User: The target is a Mub B2-like domain-containing protein from Lacticaseibacillus thailandensis. How does this 66-residue minibinder sit on it?

Target: MTLTVYYYPATITVNPQTPAGDDPSQVGPQGPGTPVDPDDPDGPKYPAGVDTASLNRTATETVRFINGDTGATVAPSKTATITYHRTASVDVATGTVTYGAWETDNNTFAAVPAATKAGLTPD

Starting design: RRVIPVIRGYPESSPDSPTAVYRYIERLSDGFVAEFVVTPDRDPELIERVSAAVADRVARIRERAR

Modelled complex:
Amino acid sequence: MTLTVYYYPATITVNPQTPAGDDPSQVGPQGPGTPVDPDDPDGPKYPAGVDTASLNRTATETVRFINGDTGATVAPSKTATITYHRTASVDVATGTVTYGAWETDNNTFAAVPAATKAGLTPD
Amino acid sequence: RRVIPVIRGYPESSPDSPTAVYRYIERLSDGFVAEFVVTPDRDPELIERVSAAVADRVARIRERAR
């Protein structure tokens, strides 16, 4: 009879921005049910809530250019996106997830440069 | 003709509510209209962050229209 002892970090930080090198306590997004250590398939698994969809969000601005009298489209629409990300901390023993705050590099919908030509902007 | 932003979008607070949608309309000169539709996640903190971005966008539009 052989007893194998596996050692895990008490907590793992899951960060969508930095999937970092060799530190097993600092990882990129993980699907639910993925083994924390691939060499221990019967060991702890990542819980739900630490995958890409859980750690990233977008807000999308769509600018439509419409004739105000007819409702007809008068120019192709433009899209601007703000992306938000957060970290998660996983308690390996319990599977409990604690999230950091939503962060973004710039909380501003970018100006649409093409909207400033061909008379599509005021003044 | 002045640009008048119209903001249409209501965060919904119920567990069964869809993702909050913000919509506002800027009327450009000479009969053109720009419509802005913003679809954030339903997380309350994220809604607050997105609402700030929308408010900033609307303020900049109003400044240009003055």
């Amino acid at each position: 009879m052989t007893l194998t002892v596996y050692y895990y970090p008490a907590t793992i930080t899951v960060n969508p921005q930095t999937p970092a090198g060799d530190d097993p306590s600092q990882v990129g997004p993980q699907g639910p049910g993925t083994p924390v250590d691939p060499d221990d398939p019967d060991g702890p698994k990542y819980p739900a809530g630490v995958d890409t969809a859980s750690l990233n969000r977008t807000a999308t601005e769509t600018v439509r250019f419409i004739n105000g009298d007819t409702g007809a489209t008068v120019a192709p629409s433009k899209t601007a996106t703000i992306t938000y990300h957060r970290t998660a901390s996983v308690d390996v023993a319990t599977g409990t997830v604690t999230y950091g705050a939503w962060e973004t590099d710039n909380n501003t919908f970018a100006a649409v440069p093409a909207a400033t030509k061909a008379g599509l902007t005021p003044d | 003709r002045r640009v008048i932003p119209v903001i249409r979008g209501y965060p919904e607070s119920s567990p069964d509510s869809p993702t909050a949608v913000y919509r506002y309309i800027e009327r450009l000169s000479d009969g053109f209209v720009a419509e802005f539709v913003v679809t954030p996640d339903r997380d309350p903190e994220l809604i607050e962050r997105v609402s700030a971005a929308v408010a900033d966008r609307v303020a900049r539009i109003r400044e240009r229209a003055r």

Advisor: The binder's second strand pairs with a target strand, making backbone hydrogen bonds to target Thr62, Arg64, Ile66 and the nearby loop residue Gly68. Its helix covers target Tyr84, Trp102 and Phe109. All structures and binding effects here are computed, with nothing measured experimentally. Each candidate is compared with the incumbent, the best design so far.

User: What does Leu28→Asn + Gly31→Asp + Ala34→Lys + Arg64→Trp do to the binder?

Advisor: Leu28 touches target Leu120, Gly31 pairs with target Gly68, Ala34 grazes target Val63 and Arg64, and binder Arg64 has no steady partner. The result is a predicted loss. The candidate cannot be placed reliably, and no single replacement can be blamed.

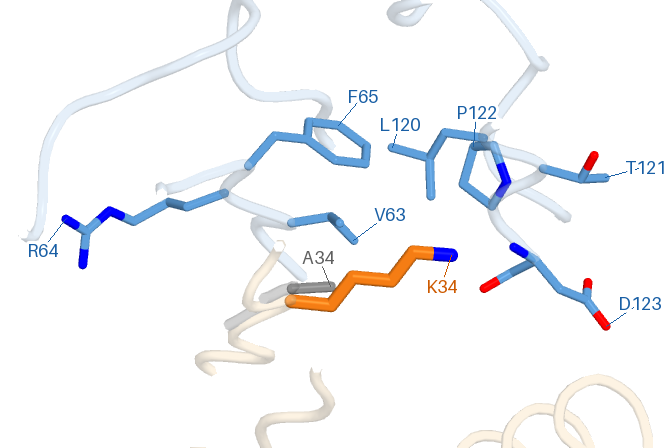
Ala34→Lys near target Val63, Arg64 and Phe65, with the old side chain gray, the new orange and target residues blue. In every panel, a dashed line is a polar contact in that particular model; some don't hold up in repeat predictions, and the text doesn't count them.

User: And Val50→Leu?

Advisor: Val50 rests against target Ala59 and Tyr84. Leucine is computed to be unfavorable. No dependable pose emerges; perhaps the space is too tight for it.

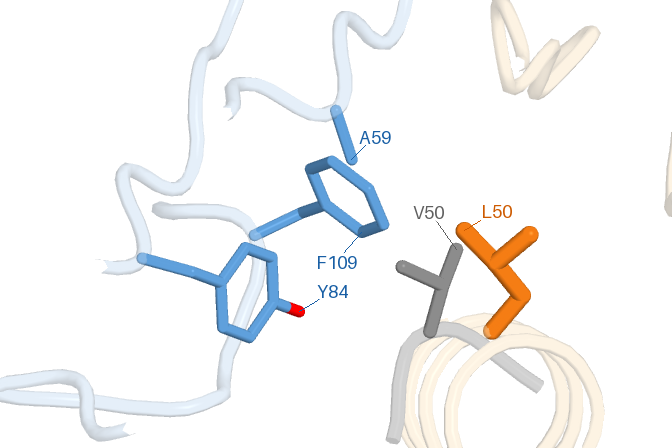
Val50→Leu, overlaid on the earlier pose, near target Ala59 and Tyr84.

User: What about Leu28→Lys + Arg49→Tyr?

Advisor: Leu28 meets target Leu120, while Arg49 lies on target Tyr84 and hydrogen-bonds to target Trp102 and Asn107. The pair comes out behind in the prediction. Its placement is uncertain, so contacts cannot explain why.

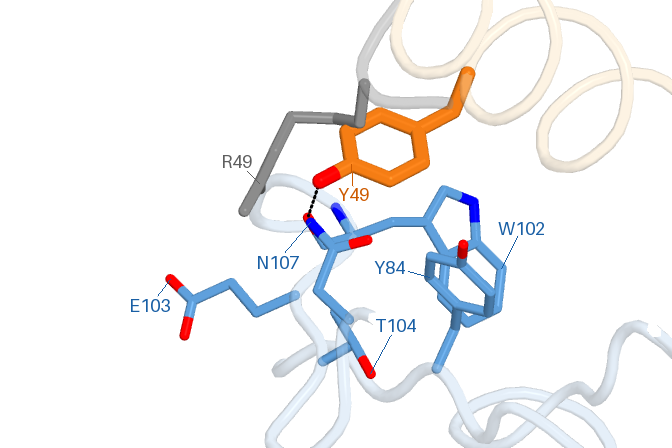
Arg49→Tyr near target Tyr84, Trp102 and Asn107.

User: How does Glu35→Arg fare?

Advisor: Glu35 holds target Arg64 through a backbone hydrogen bond and a salt bridge. Arginine is predicted to destabilize the complex. There is no reliable pose, but repulsion between positive charges is a plausible cause.

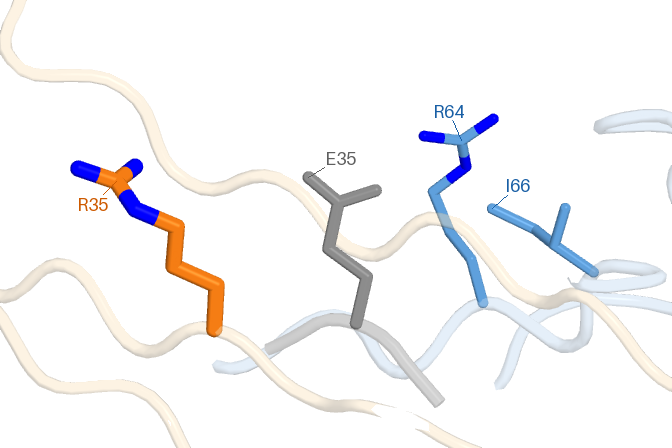
Glu35→Arg, overlaid on the earlier pose, near target Arg64 and Ile66.

User: And Ser29→Asn + Leu46→Lys?

Advisor: Loop residue Ser29 brushes target Thr121 and Asp123; helical Leu46 nestles among target Arg57, Tyr84 and Trp102. This candidate is expected to be a weaker binder. Its pose is unresolved. Burying lysine beside an arginine could be costly, though that replacement is not isolated.

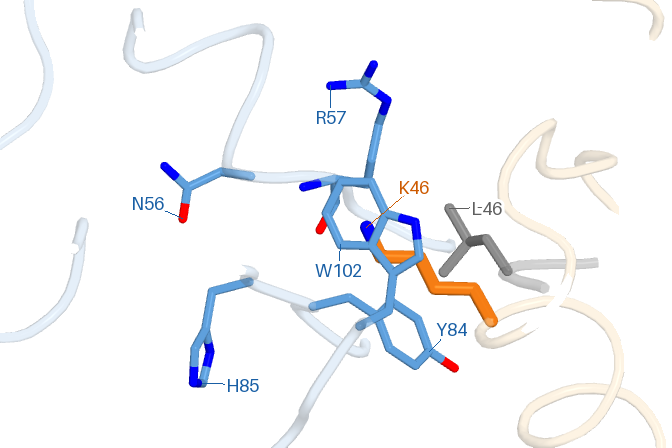
Leu46→Lys, overlaid on the earlier pose, near target Arg57, Tyr84 and Trp102.

User: What happens with Arg49→Leu?

Advisor: Arg49 contacts target Tyr84 and Asn107 and bonds to the backbone of target Trp102. Leucine brings a predicted gain and is carried forward. It packs against both aromatic rings and keeps the backbone bond to Asn107, although binder Asp43 stops packing on Trp102. Nonpolar cover for these rings seems worth more than arginine's hydrogen bond.

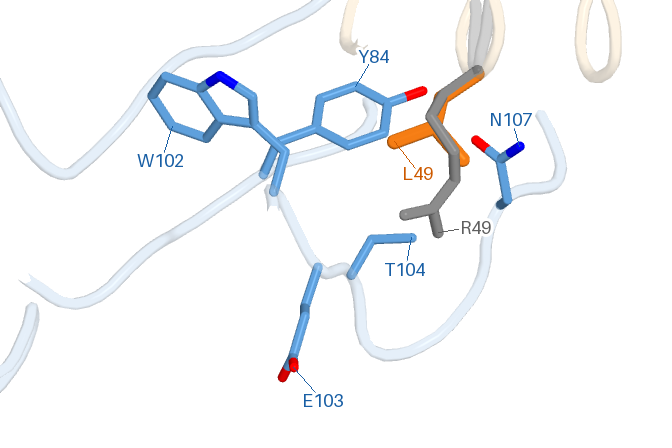
Arg49→Leu beside target Tyr84, Trp102 and Asn107.

User: What about Glu35→Asp + Glu45→His?

Advisor: Glu35 pairs with target Arg64, and Glu45 touches target Ala101 and Trp102. The prediction is about level, so the incumbent stays. His45 makes little contact, and the strand pairing slips: Asp35 bonds to target Thr62, and binder Val33 to target Arg64. The new pairing may compensate for the old.

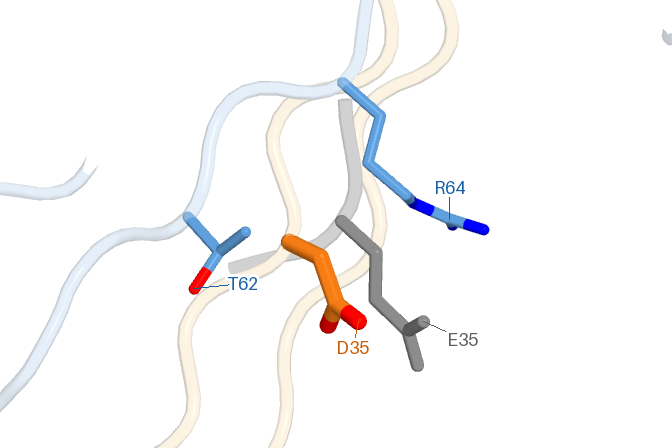
Glu35→Asp near target Thr62 and Arg64, with the old binder overlaid on the new pose.

User: And Phe32→Thr?

Advisor: Phe32 lies against target Asn67 and Val74. The replacement is computed to be roughly neutral and is not kept. Threonine touches target Phe65 instead, suggesting that the binder's ring is dispensable.

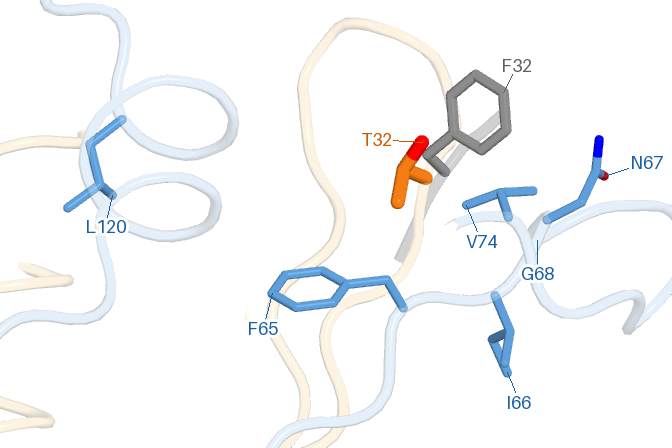
Phe32→Thr near target Phe65, Asn67 and Val74.

User: How about Val37→Asn + Val38→Asn + Asp41→Ala + Asp43→Gln?

Advisor: Val37 pairs with target Thr62, Val38 contacts target Glu61 and Phe109, Asp41 forms a salt bridge with target Arg57, and Asp43 bonds to target Trp102. The predicted loss is large. No trustworthy pose remains. Asparagine favors strands less than valine does and may undermine the pairing, but the four effects cannot be separated.

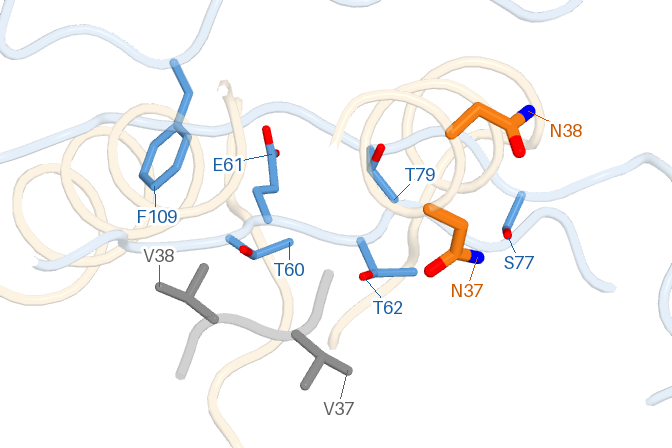
Val37→Asn + Val38→Asn, overlaid on the earlier pose, near target Glu61, Thr62 and Phe109.

User: What does Phe36→Tyr + Arg57→Glu do?

Advisor: Phe36 sits on target Glu61 and Val63, and binder Arg57 forms a salt bridge with that glutamate. The candidate comes out ahead in the prediction and becomes the incumbent. Tyr36 keeps the same partners, while Glu57 puts like charges close together, so local contacts do not explain the gain. Added packing elsewhere, on target Thr121 and Gly68, may contribute.

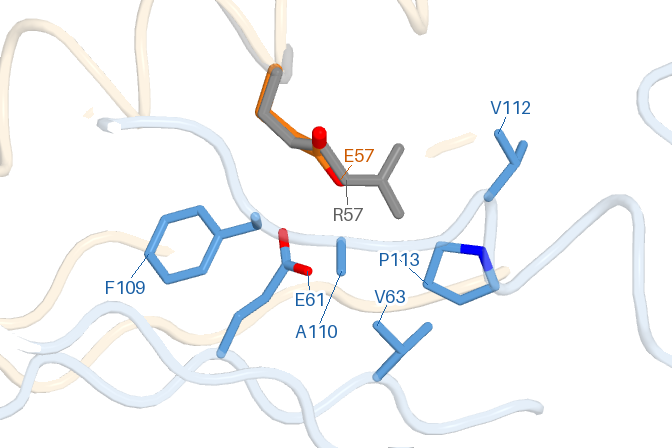
Binder Arg57→Glu near target Glu61, Val63 and Phe109.

User: And Val37→Leu?

Advisor: Val37 makes a backbone bond with target Thr62. Leucine is computed to be unfavorable. That bond survives, but binder Leu28 and Ser29 lose contact with target Thr121. A side chain branched at its beta carbon, like valine's, may support the strand better.

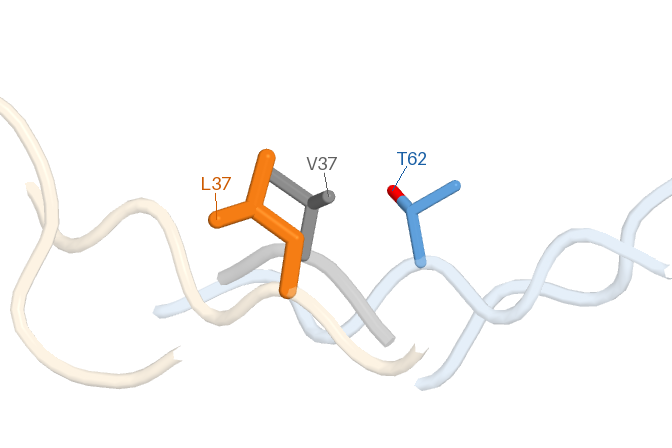
Val37→Leu beside target Thr62.

User: What about Glu35→Ser?

Advisor: Glu35 engages target Arg64 through both backbone and side chain. Serine is predicted to destabilize the complex greatly. It only skims target Thr62 and Val63, the pose shifts, and binder Gly31 loses its bond to target Gly68. Serine may be too short to hold the arginine and anchor the strand.

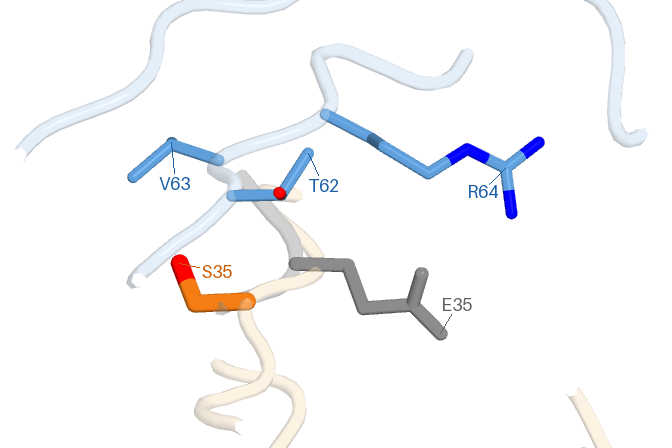
Glu35→Ser near target Thr62, Val63 and Arg64.

User: How does Gly31→Ser + Glu35→Asp + Tyr36→Thr + Arg64→Val fare?

Advisor: Gly31 and Glu35 pair with target Gly68 and Arg64, Tyr36 covers target Glu61 and Val63, and binder Arg64 touches target Pro122. A weaker binder is expected. Asp35 retains the salt bridge and Val64 meets target Lys117, but both backbone pairings disappear and Thr36 misses Val63. A frayed strand is a plausible combined cause.

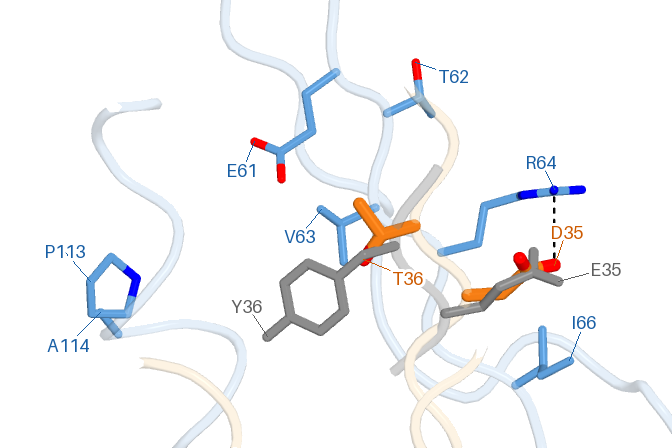
Tyr36→Thr + Glu35→Asp near target Glu61, Val63 and Arg64.

User: And Val37→Thr + Asp41→Pro?

Advisor: Val37 pairs with target Thr62, and Asp41 leans on target Arg57. Together the replacements are predicted to stabilize the complex, and both are kept. Thr37 preserves the backbone bond and Pro41 spreads across target Arg57, Thr58 and Ala59, though binder Asp43 loses its bond to target Trp102. Broader packing with beta branching retained may explain this, but neither replacement is isolated.

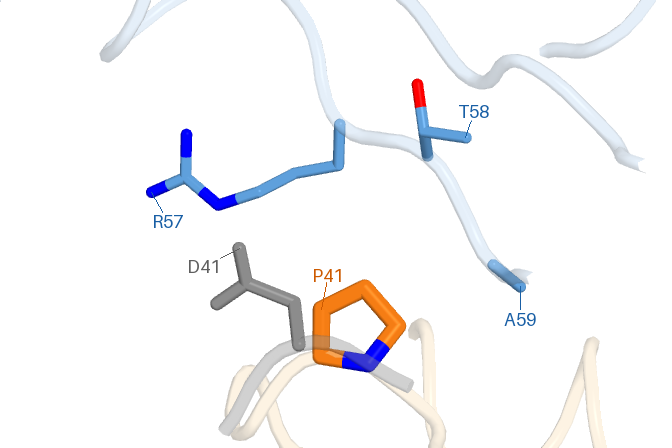
Asp41→Pro beside target Arg57, Thr58 and Ala59.

User: What happens with Leu28→Tyr?

Advisor: Leu28, on the first strand, now contacts target Phe65, Thr121 and Pro122. Tyrosine gives a predicted loss. It reaches target Ala114 and Leu120 instead, bonding to the Ala114 backbone, which apparently does not make up for repositioning a bulky ring.

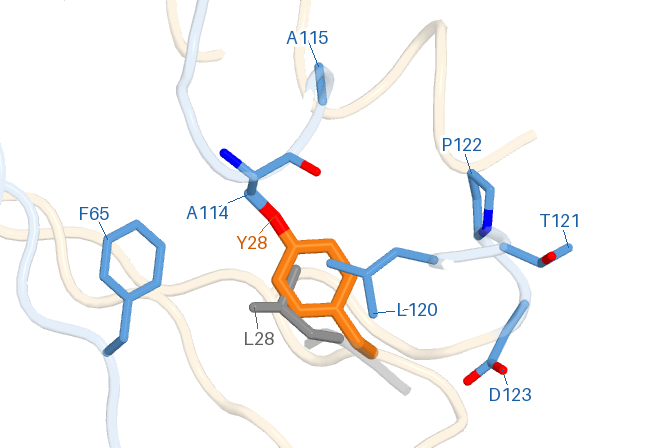
Leu28→Tyr near target Phe65, Ala114 and Leu120.

User: And Val38→Leu?

Advisor: Val38 presses on target Glu61 and Phe109. This candidate comes out behind in the prediction. Leucine keeps both partners, but binder Tyr24 and Tyr36 lose Glu61, and binder Ala53 loses Phe109. The extra bulk probably displaces its neighbors.

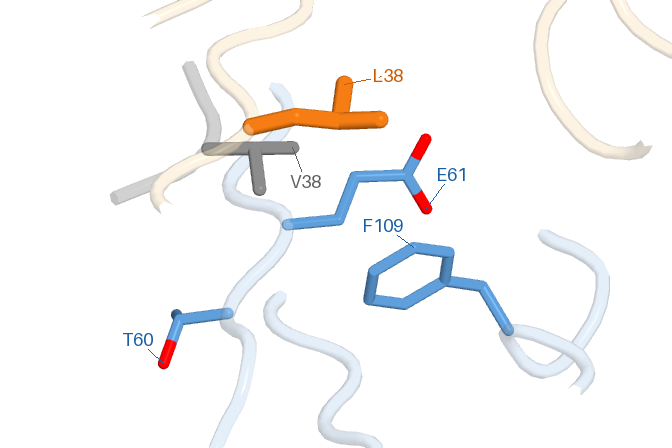
Val38→Leu beside target Glu61 and Phe109.

User: What about Leu28→Arg + Phe32→Thr + Val33→Leu + Pro40→Phe?

Advisor: Leu28 touches target Phe65, Thr121 and Pro122; Phe32 meets target Asn67, Val74 and Leu120; Val33 contacts target Ile66 and Gly68; Pro40 has no lasting partner. The combination is computed to be favorable and becomes the incumbent. Arg28 and Thr32 make only glancing contact, Leu33 keeps the backbone bond to Ile66, and Phe40 gains packing on target Ala59. That added contact may help, though credit belongs to the set.

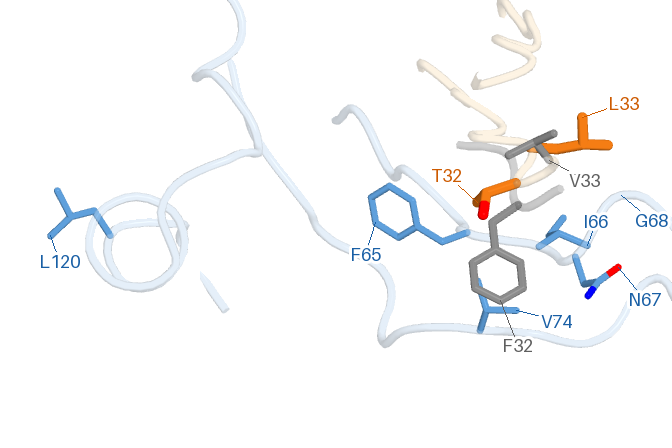
Val33→Leu + Phe32→Thr near target Ile66, Gly68 and Val74.

User: How does Glu35→Gln compare?

Advisor: Glu35 still has its backbone bond and salt bridge to target Arg64. Predicted binding is essentially unchanged, so glutamate stays. Glutamine keeps the backbone pairing and hydrogen-bonds to the arginine, suggesting that a long polar side chain can stand in for the charge.

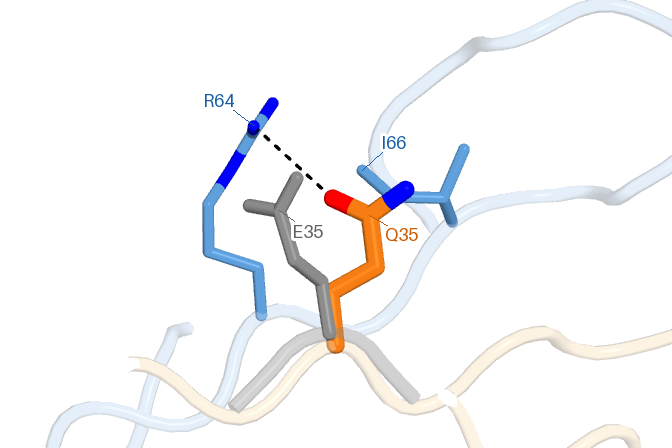
Glu35→Gln near target Arg64 and Ile66.

User: And Ala53→Leu?

Advisor: Ala53, on the helix, faces target Asn107 and Phe109. The replacement is predicted to destabilize the complex. Leucine additionally reaches target Ile82, but binder Leu49 loses its backbone bond to Asn107, perhaps because the helix is pushed outward.

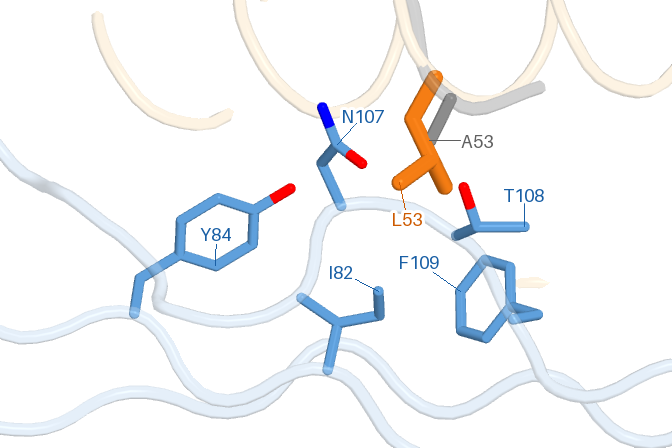
Ala53→Leu near target Ile82, Asn107 and Phe109.

User: Which design is best overall?

Advisor: The incumbent carries Leu28→Arg + Phe32→Thr + Val33→Leu + Phe36→Tyr + Val37→Thr + Pro40→Phe + Asp41→Pro + Arg49→Leu + Arg57→Glu. It is expected to be a far stronger binder than the start, and its interface is modelled with confidence.

Final design: RRVIPVIRGYPESSPDSPTAVYRYIERRSDGTLAEYTVTFPRDPELIELVSAAVADEVARIRERAR

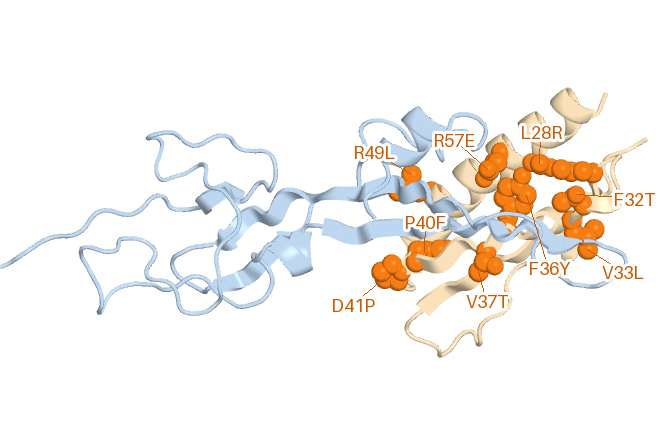
The final complex, with the target pale blue, the binder pale orange and side chains that differ from the start as orange spheres.

User: What does this target want from a binder?

Advisor: The predictions favor continuous strand pairing, with binder positions 31, 33, 35, 37 and 39 bonded to target Gly68, Ile66, Arg64, Thr62 and Thr60. Glutamate or glutamine at 35 suits target Arg64, whereas serine and arginine are disfavored. The best design keeps glycine at 31, an aromatic ring at 36 and beta-branched residues at 37 and 38. Its Phe40 and Pro41 cover target Ala59 and Arg57, though their support comes only from combined replacements.

On the binder's helix, the predictions favor leucines at 46 and 49 against target Tyr84 and Trp102, with the clearest evidence at 49. More nonpolar bulk is not a general remedy: they argue against leucine at binder positions 37, 38, 50 and 53 and tyrosine at 28, where the smaller side chains fare better.